# Substitutions in an antibody Fv against a ubiquitin Mut7-C domain-containing protein

The target was a ubiquitin Mut7-C domain-containing protein from Pseudomonadota: MKITFKLFAGLSEFLPAGAVRNAITLEVPESCSLNDLIDQHRIPRDQVHLVLINGTSRQESERDDPILNGGDAVAMWPPVAGG

The starting Fv, with VH and VL each numbered sequentially, was: VH: QVQLVQSGAEVKKPGSSVKVSCKASGGTFSTYLIHWVRQAPGQGLEWMGIIFPEADETYYNQRFKGRVTITADESTSTAYMELSSLRSEDTAVYYCARNILRGRYSFYYDVWGQGTLVTVSS VL: DIVMTQTPLSLSVTPGQPASISCRSSQSLVDSYGYNYLHWYLQKPGQSPQLLIYEASNRASGVPDRFSGSGSGTDFTLKISRVEAEDVGVYYCMQGGILQSTFGQGTKLEIK

Structure prediction before any mutation:
């Protein structure tokens, strides 16, 4: 299935070659989880705080679940500075 | 302190568009998340969408599907909301509201614009 | 969508008496760290909404200590220990745990 993968702020350095404006289209297995995407791009899991699927926030407890569908847009943001 | 000043009231015909401005004064605009919320006469509050100005990322309430466009101009510290294909039920007061993230992704609005009345009448 | 339900929808209070407003969400608003993404606003007549309480129990800057928030998960309460004339308006709860914020229907507070 195809998804749009977006990484913002300091996470943008983990995007593979071919990304445009913080985004890349990926072909992933239908069983692909959010944590699979994170690990696949060598992003430390503790560096991912806000995760959106089609603009809807997803909690950390859902990151191993099979919640991705073809055509989804996945956006990830790092921890907020300060505290 | 931080203020959000919106453009003035507008009277529009059905099928036209309206663009409301929201100018921020004070603070660091690039750190603001700008939300848009509307209130029909005698009704409650309805979230329309958000912009992350630094990332130029926007997310919309699907109820407006394709009719809302939110933009920001960092050089003027101004956000804009454009609503197209206006209908009489779009008559409402439109608010911009600031959200600053403090340690976690918690979306609440600590500063609101004064509101902009948009009246859609034939 | 996360549905927010307020009770009562209208409240008439004698000055100096307490008032209590309940808010219930269709989904839990507490995260694994114990933070509740539930916020309260007051819209005074003819004005924009203003933040009263953020994250269930924290008073916004300038909000008198007669206002308090409590609750966790799905059930939340706003209390006014002694209602004053300036407290009239419509009170809204709002969830802000996801980008699409959703508001309760509002509770109109009047002085009788």
């Amino acid at each position: 299935m195809k998804i749009t993968f977006k990484l913002f702020a300091g996470l943008s350095e983990f995007l593979p070659a071919g990304a445009v404006r913080n985004a890349i289209t990926l072909e992933v297995p239908e069983s692909c989880s959010l944590n699979d995407l994170i690990d696949q791009h060598r992003i430390p899991r503790d560096q991912v705080h806000l995760v959106l699927i089609n603009g809807t926030s997803r909690q950390e407890s859902e990151r191993d679940d099979p919640i991705l569908n073809g055509g989804d847009a996945v956006a990830m943001w790092p921890p907020v500075a300060g505290g | 302190q931080v203020q959000l000043v919106q453009s003035g009231a507008e009277v529009k015909k059905p099928g036209s568009s309206v663009k409301v401005s929201c100018k921020a004064s004070g603070g660091t605009f690039s750190t603001y998340l700008i939300h848009w919320v509307r209130q029909a006469p005698g009704q409650g509050l309805e979230w329309m969408g958000i912009i992350f100005p630094e990332a130029d990322e926007t997310y919309y309430n699907q109820r407006f599907k394709g009719r809302v466009t939110i933009t920001a101009d960092e050089s003027t510290s101004t956000a804009y909301m454009e609503l197209s294909s206006l209908r009489s039920e779009d008559t409402a007061v439109y608010y911009c509201a600031r959200n600053i993230l403090r340690g976690r992704y918690s979306f609440y609005y600590d500063v609101w614009g004064q509101g902009t009345l948009v009246t859609v009448s034939s | 969508d996360i549905v927010m339900t307020q009770t009562p929808l209208s409240l008439s209070v004698t000055p100096g008496q307490p008032a209590s407003i309940s808010c219930r969400s269709s989904q839990s608003l507490v995260d694994s760290y114990g933070y509740n993404y539930l916020h309260w606003y007051l819209q005074k007549p003819g004005q924009s909404p203003q933040l009263l309480i953020y994250e269930a129990s924290n008073r916004a800057s300038g909000v008198p200590d007669r206002f308090s928030g409590s609750g966790s998960g799905t059930d939340f309460t706003l209390k006014i220990s002694r209602v004053e004339a300036e407290d009239v308006g419509v009170y809204y709860c709002m969830q802000g745990g996801i980008l699409q914020s959703t508001f309760g229907q509002g509770t109109k507070l009047e002085i009788k």

All structures and changes in binding described here were computed, and none was measured in the laboratory.

1. VH Y105I replaced a CDR-H3 tyrosine that lay against target H49 and L50 and hydrogen-bonded to the backbone of P78. Relative to the starting Fv, the predicted interaction was neither stronger nor weaker, so the start remained the parent. Isoleucine kept the H49 and L50 contacts without the hydrogen bond, and VL L99 picked up target G55. Hydrophobic bulk here seemed to matter more than the hydroxyl.

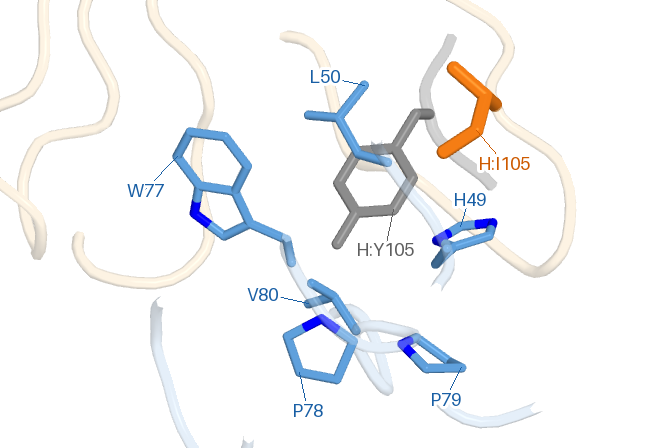
VH Y105I is shown with the old side chain in gray, the new one in orange and target residues, including H49, L50 and P78, in blue. The close-ups each come from a single predicted structure, whose polar contacts are dashed; the text counts only contacts that most of the models share.

2. VL I98D put a carboxylate in CDR-L3, where isoleucine had only grazed target S57. The mutant far outperformed the parent in predicted binding and took its place. The aspartate hydrogen-bonded to the S57 backbone, suggesting that this target strand offered a polar partner that a hydrocarbon side chain could not use.

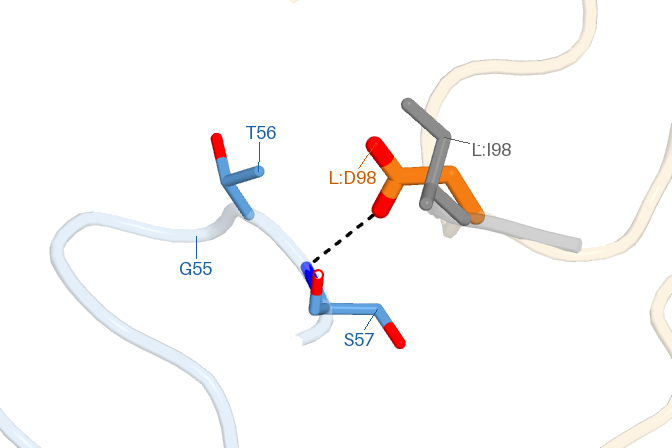
VL I98D is shown beside target G55, T56 and S57.

3. VH R104M removed the charge from a CDR-H3 residue that just reached target V80. When it was introduced into the parent, predicted binding declined steeply. The complex could not be modelled with confidence, and so marginal an original contact did not explain the loss.

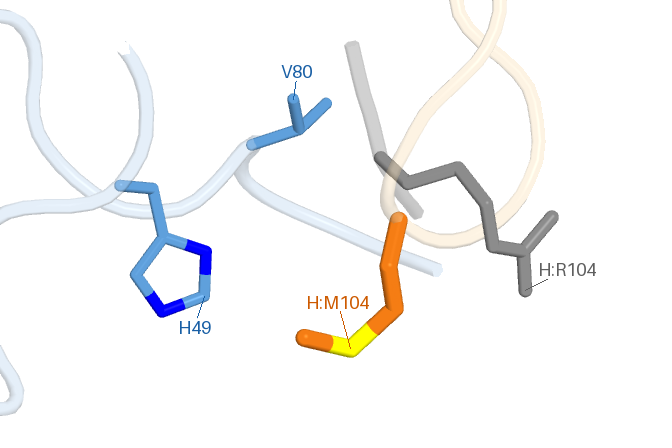
VH R104M is overlaid on the parent's pose, near target H49 and V80.

4. VH R102E reversed the charge of another CDR-H3 arginine that brushed target V80. It rendered the Fv a weaker predicted binder. Glutamate only skimmed target V80, G82 and G83, while VH F52 and F107 gained packing against target L50 and VL Y33 bonded to target E60. Those gains did not account for the decline, which may have reflected the loop's altered charge.

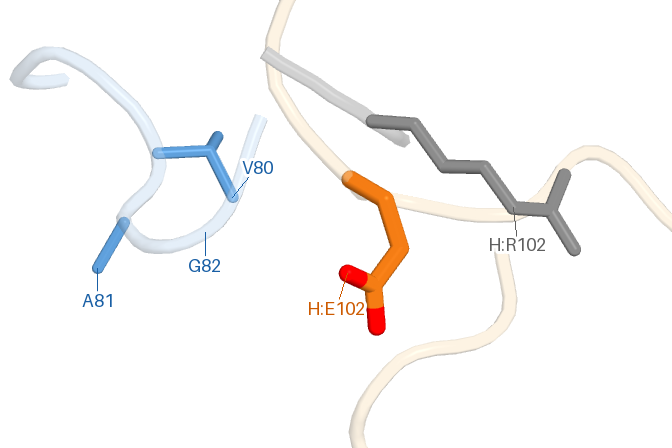
VH R102E is shown with target V80, A81 and G82.

5. VH Y105K exchanged a tyrosine that, in this parent, covered target H49, L50, W77 and V80 and bonded to the P78 backbone. The substitution shifted predicted binding unfavorably. Lysine held only L50, and the Fv moved: VH L101 traded target V80 for L50, VH Y59 left W77, and VH T31 and F52 met V80 and L50, respectively. A flexible, charged side chain was probably a poor match for this largely apolar patch.

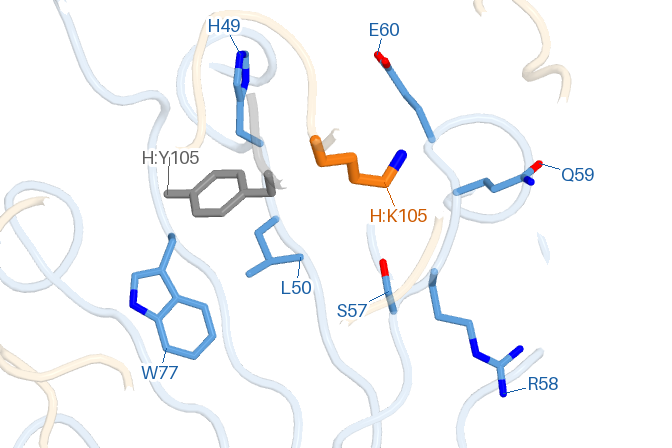
VH Y105K is shown among target residues including H49, L50, Q59 and W77.

6. VH F52D placed an acid in CDR-H2, where phenylalanine had rested on target W77. Against the parent, it was predicted to leave a far poorer binder. No reliable pose emerged, but losing an aromatic contact and bringing a charge up to the indole were both plausible costs.

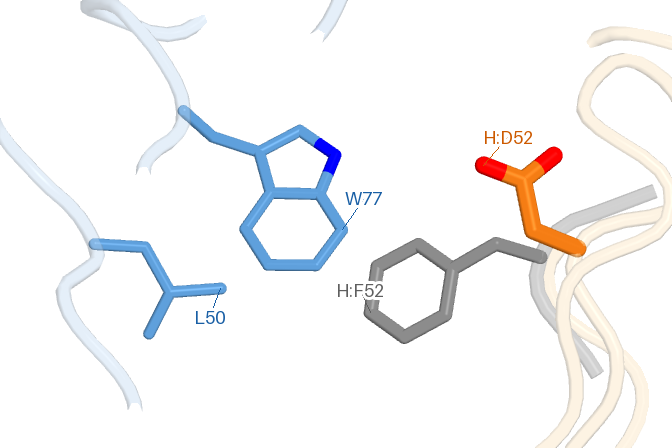
VH F52D is superimposed on the parent's pose, beside target L50 and W77.

7. VH F52T swapped the same ring on target W77 for a small, neutral side chain. The computed interaction was much weaker than the parent's, and the binding geometry was again uncertain. Since threonine carried no charge, the simplest reading of both mutants was that the position needed a large hydrophobic surface.

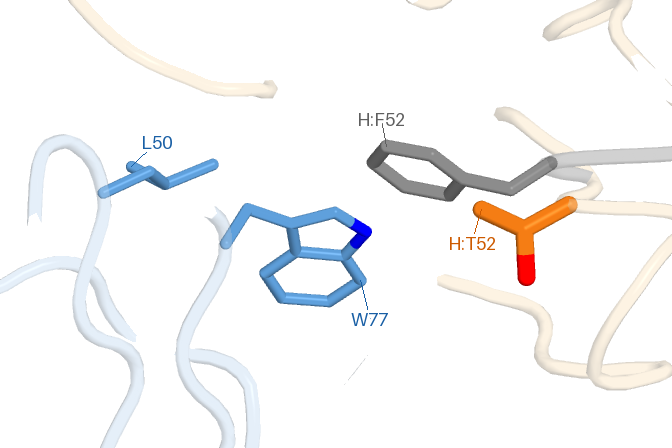
VH F52T is shown with target L50 and W77.

8. VH G103S added a side chain to a CDR-H3 glycine that lightly touched target V80 and G82. In the prediction, this mutant underperformed the parent. Serine made only a glancing contact with target H49, although the VL G97 backbone gained a hydrogen bond to target S57. Glycine may have allowed a loop conformation less accessible to serine.

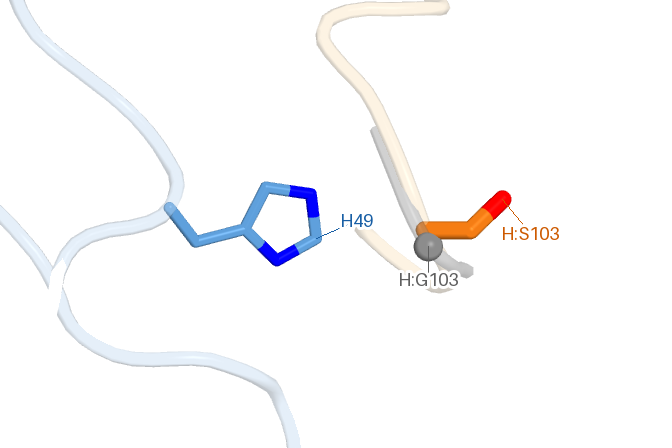
VH G103S is shown near target H49, with the parent laid onto the mutant's pose.

9. VH N99T altered a residue at the base of CDR-H3 that had no persistent contact with the target. With it in the parent, modelled binding declined. Threonine made no consistent contact either, so the interface offered no explanation; the asparagine may have helped to shape the loop.

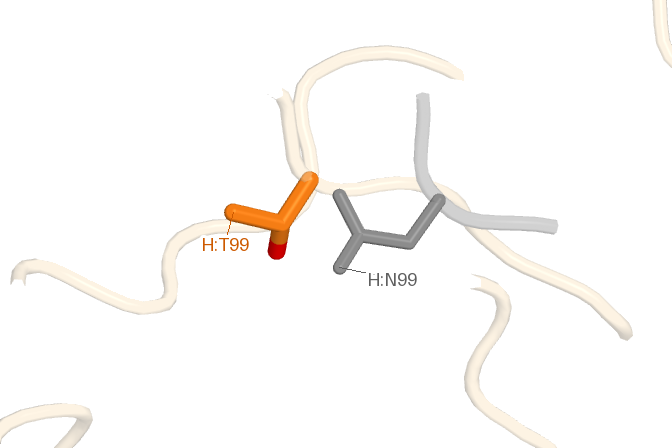
VH N99T is shown with no target residue close enough to draw.

10. VH F107I replaced a CDR-H3 ring at the edge of target L50 with a branched aliphatic group. It made the Fv much less potent in predicted binding. The mutant could not be placed confidently on the target. The penalty seemed too large for that light contact, so the ring perhaps also braced the loop.

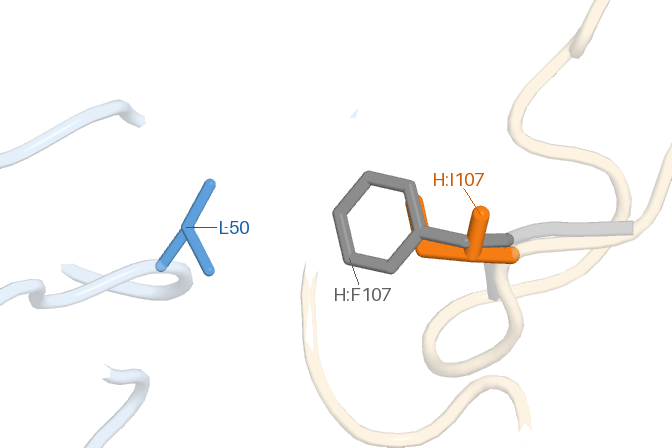
VH F107I is overlaid on the parent's pose, next to target L50.

11. VL G97L added bulk in CDR-L3, where glycine had scarcely reached target S57. Placed in the parent, it shifted predicted binding favorably, and it was carried forward with VL I98D. Leucine packed against target Q59, the VL L99 backbone bonded to target S57, and VH F107 settled onto target L50. The side chain probably filled unused space and helped seat the loop along the strand.

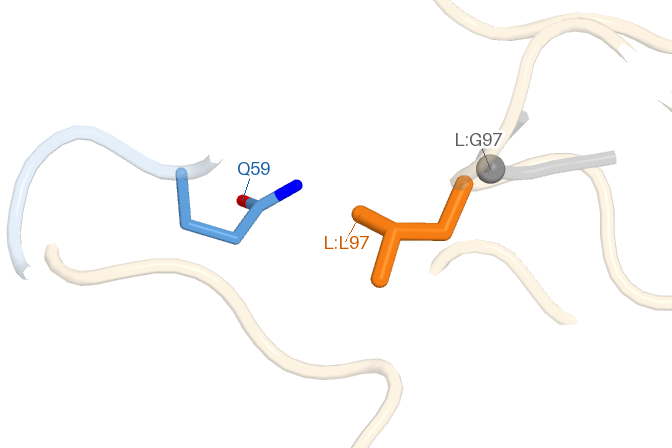
VL G97L is shown with target Q59.

12. VL D98R replaced an aspartate that by then lay against target T56 and hydrogen-bonded to the backbone and side chain of S57. The mutant was predicted to be a poorer binder than the parent. Arginine lost those interactions and merely brushed target S57 and Q59. Together with the original isoleucine, this suggested a need for a short hydrogen-bond acceptor.

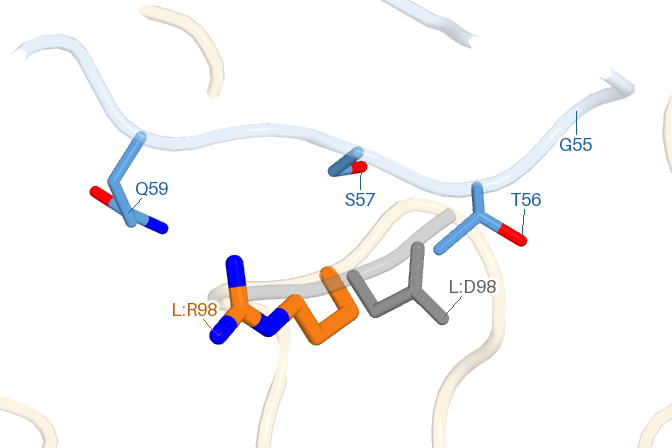
VL D98R is shown alongside target G55, T56, S57 and Q59.

13. VH P53V changed a CDR-H2 proline that made no sustained contact with the target. Relative to the parent, the predicted interaction was stronger, and this mutant became the parent. Valine also stayed clear of the target, leaving the gain unexplained by contacts. Releasing the proline's backbone constraint may have helped neighboring VH F52 sit more comfortably.

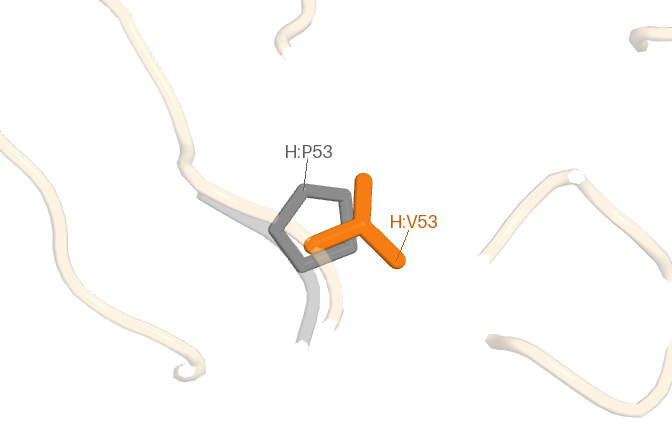
VH P53V is shown without target residues, none being nearby.

14. VH Y59W enlarged a CDR-H2 aromatic residue that spanned target L52, G55 and W77. The mutant fell far short of the parent in computed binding. Tryptophan kept L52 and G55 but traded W77 for N54 and A75. VH F52 lost target L50, and the backbone hydrogen bond to target S57 passed from VL L99 to L97. The indole was probably too large to fit without disturbing its neighbors.

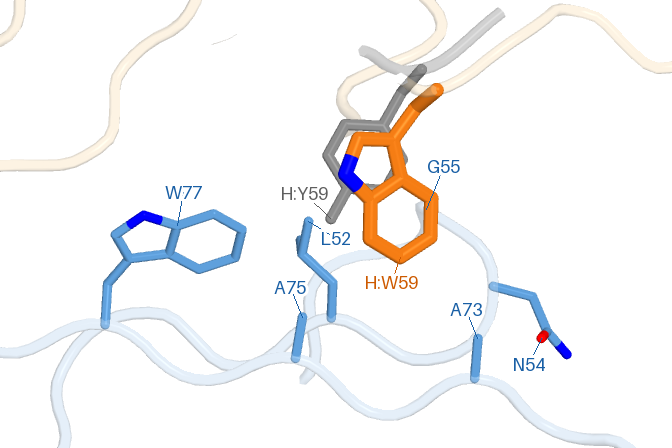
VH Y59W is shown among target residues including L52, N54, G55, A75 and W77.

15. VH Y105G removed the side chain that engaged target H49, L50, W77, P78 and V80. On its introduction, predicted binding dropped sharply. Glycine offered only a backbone hydrogen bond to H49, the Fv shifted, and VH L101 came against that histidine. As with lysine, the likely cause was the loss of a bulky hydrophobic group over this patch, something isoleucine had still supplied.

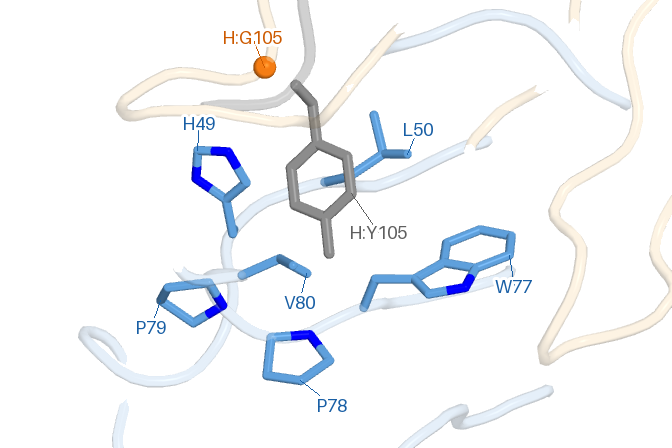
VH Y105G is shown with target H49, L50 and W77 through V80.

16. VL Y37M replaced a CDR-L1 tyrosine that had no stable contact with the target. It rendered the Fv a stronger predicted binder and was kept in the parent. Methionine did not engage the target either, but VL S32 now hydrogen-bonded to target Q59 through both backbone and side chain, and also to the E60 backbone. The slimmer residue probably let CDR-L1 approach more closely.

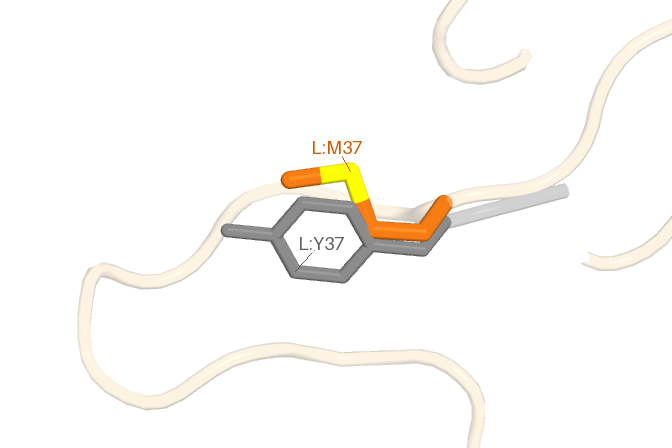
VL Y37M is shown with no target residue within drawing range.

17. VH Y105W put a larger ring where tyrosine covered target H49, L50, W77 and V80 and bonded to the P78 backbone. It left predicted binding about where it had been, and tyrosine was retained. Tryptophan reproduced all those contacts, presumably because it too combined a broad hydrophobic face with a hydrogen-bond donor.

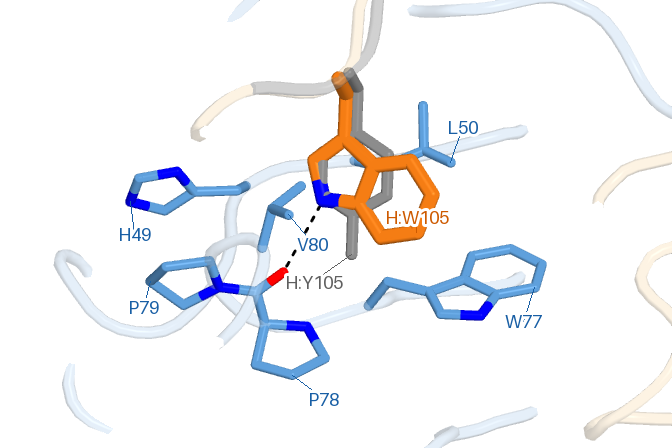
VH Y105W is shown against target H49, L50 and W77 through V80.

18. VL L99F enlarged a CDR-L3 leucine that rested on target L52 and bonded through its backbone to target S57. Against the parent, it was predicted to give a far poorer binder. Phenylalanine contacted target L52 and G55, and VL Q100 bonded to the G55 backbone. However, the backbone bond to S57 disappeared, as did the hold of VL D98 on target T56 and S57. The ring probably pushed the loop out of alignment with the strand.

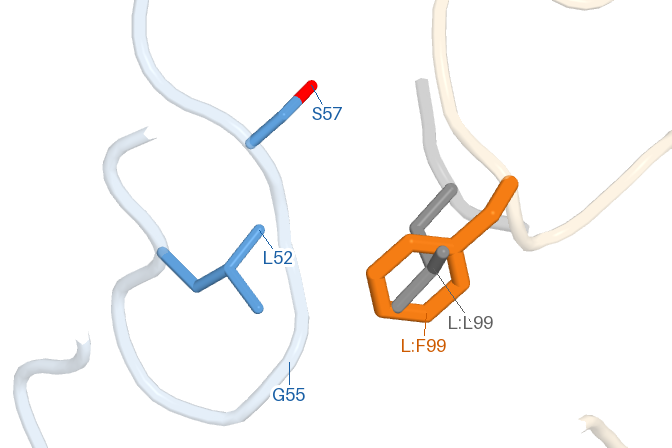
VL L99F is shown with target L52, G55 and S57.

The best design was mutant 16, which combined VH P53V with VL Y37M/G97L/I98D. It had a confidently modelled interface and was predicted to bind far better than the start. Its sequence was: VH: QVQLVQSGAEVKKPGSSVKVSCKASGGTFSTYLIHWVRQAPGQGLEWMGIIFVEADETYYNQRFKGRVTITADESTSTAYMELSSLRSEDTAVYYCARNILRGRYSFYYDVWGQGTLVTVSS VL: DIVMTQTPLSLSVTPGQPASISCRSSQSLVDSYGYNMLHWYLQKPGQSPQLLIYEASNRASGVPDRFSGSGSGTDFTLKISRVEAEDVGVYYCMQGLDLQSTFGQGTKLEIK

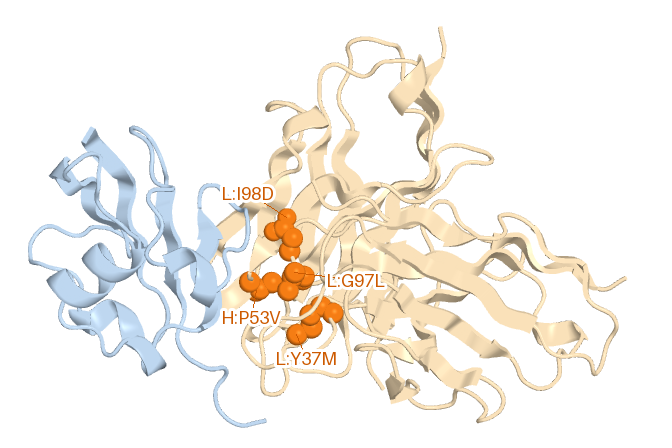
The final complex is shown with the target in pale blue, the Fv in pale orange and the side chains that differ from the start as orange spheres.

The predictions favored hydrophobic cover over target L50, L52, W77 and V80, supplied mainly by VH. That meant phenylalanine at VH 52 and 107, tyrosine rather than tryptophan at VH 59, and a bulky hydrophobe at VH 105, where isoleucine and tryptophan each matched tyrosine in their respective parents. VH A55 and E57 against target F8, the E57 salt bridge to target K6, and VH L101 on target V80 also belonged to the interface, but were never varied.

Along target T56 to E60, the predictions favored hydrogen bonds and a close fit from VL: a short acceptor at 98, leucines at 97 and 99, and S32 within reach of target Q59 and E60. Away from direct contact, they preferred valine at VH 53 and methionine at VL 37. They argued against small or charged residues at VH 52 and 105, extra bulk at VH 59 and VL 99, and arginine at VL 98. They also favored keeping VH N99, R102, G103 and R104, little as those residues touched the target.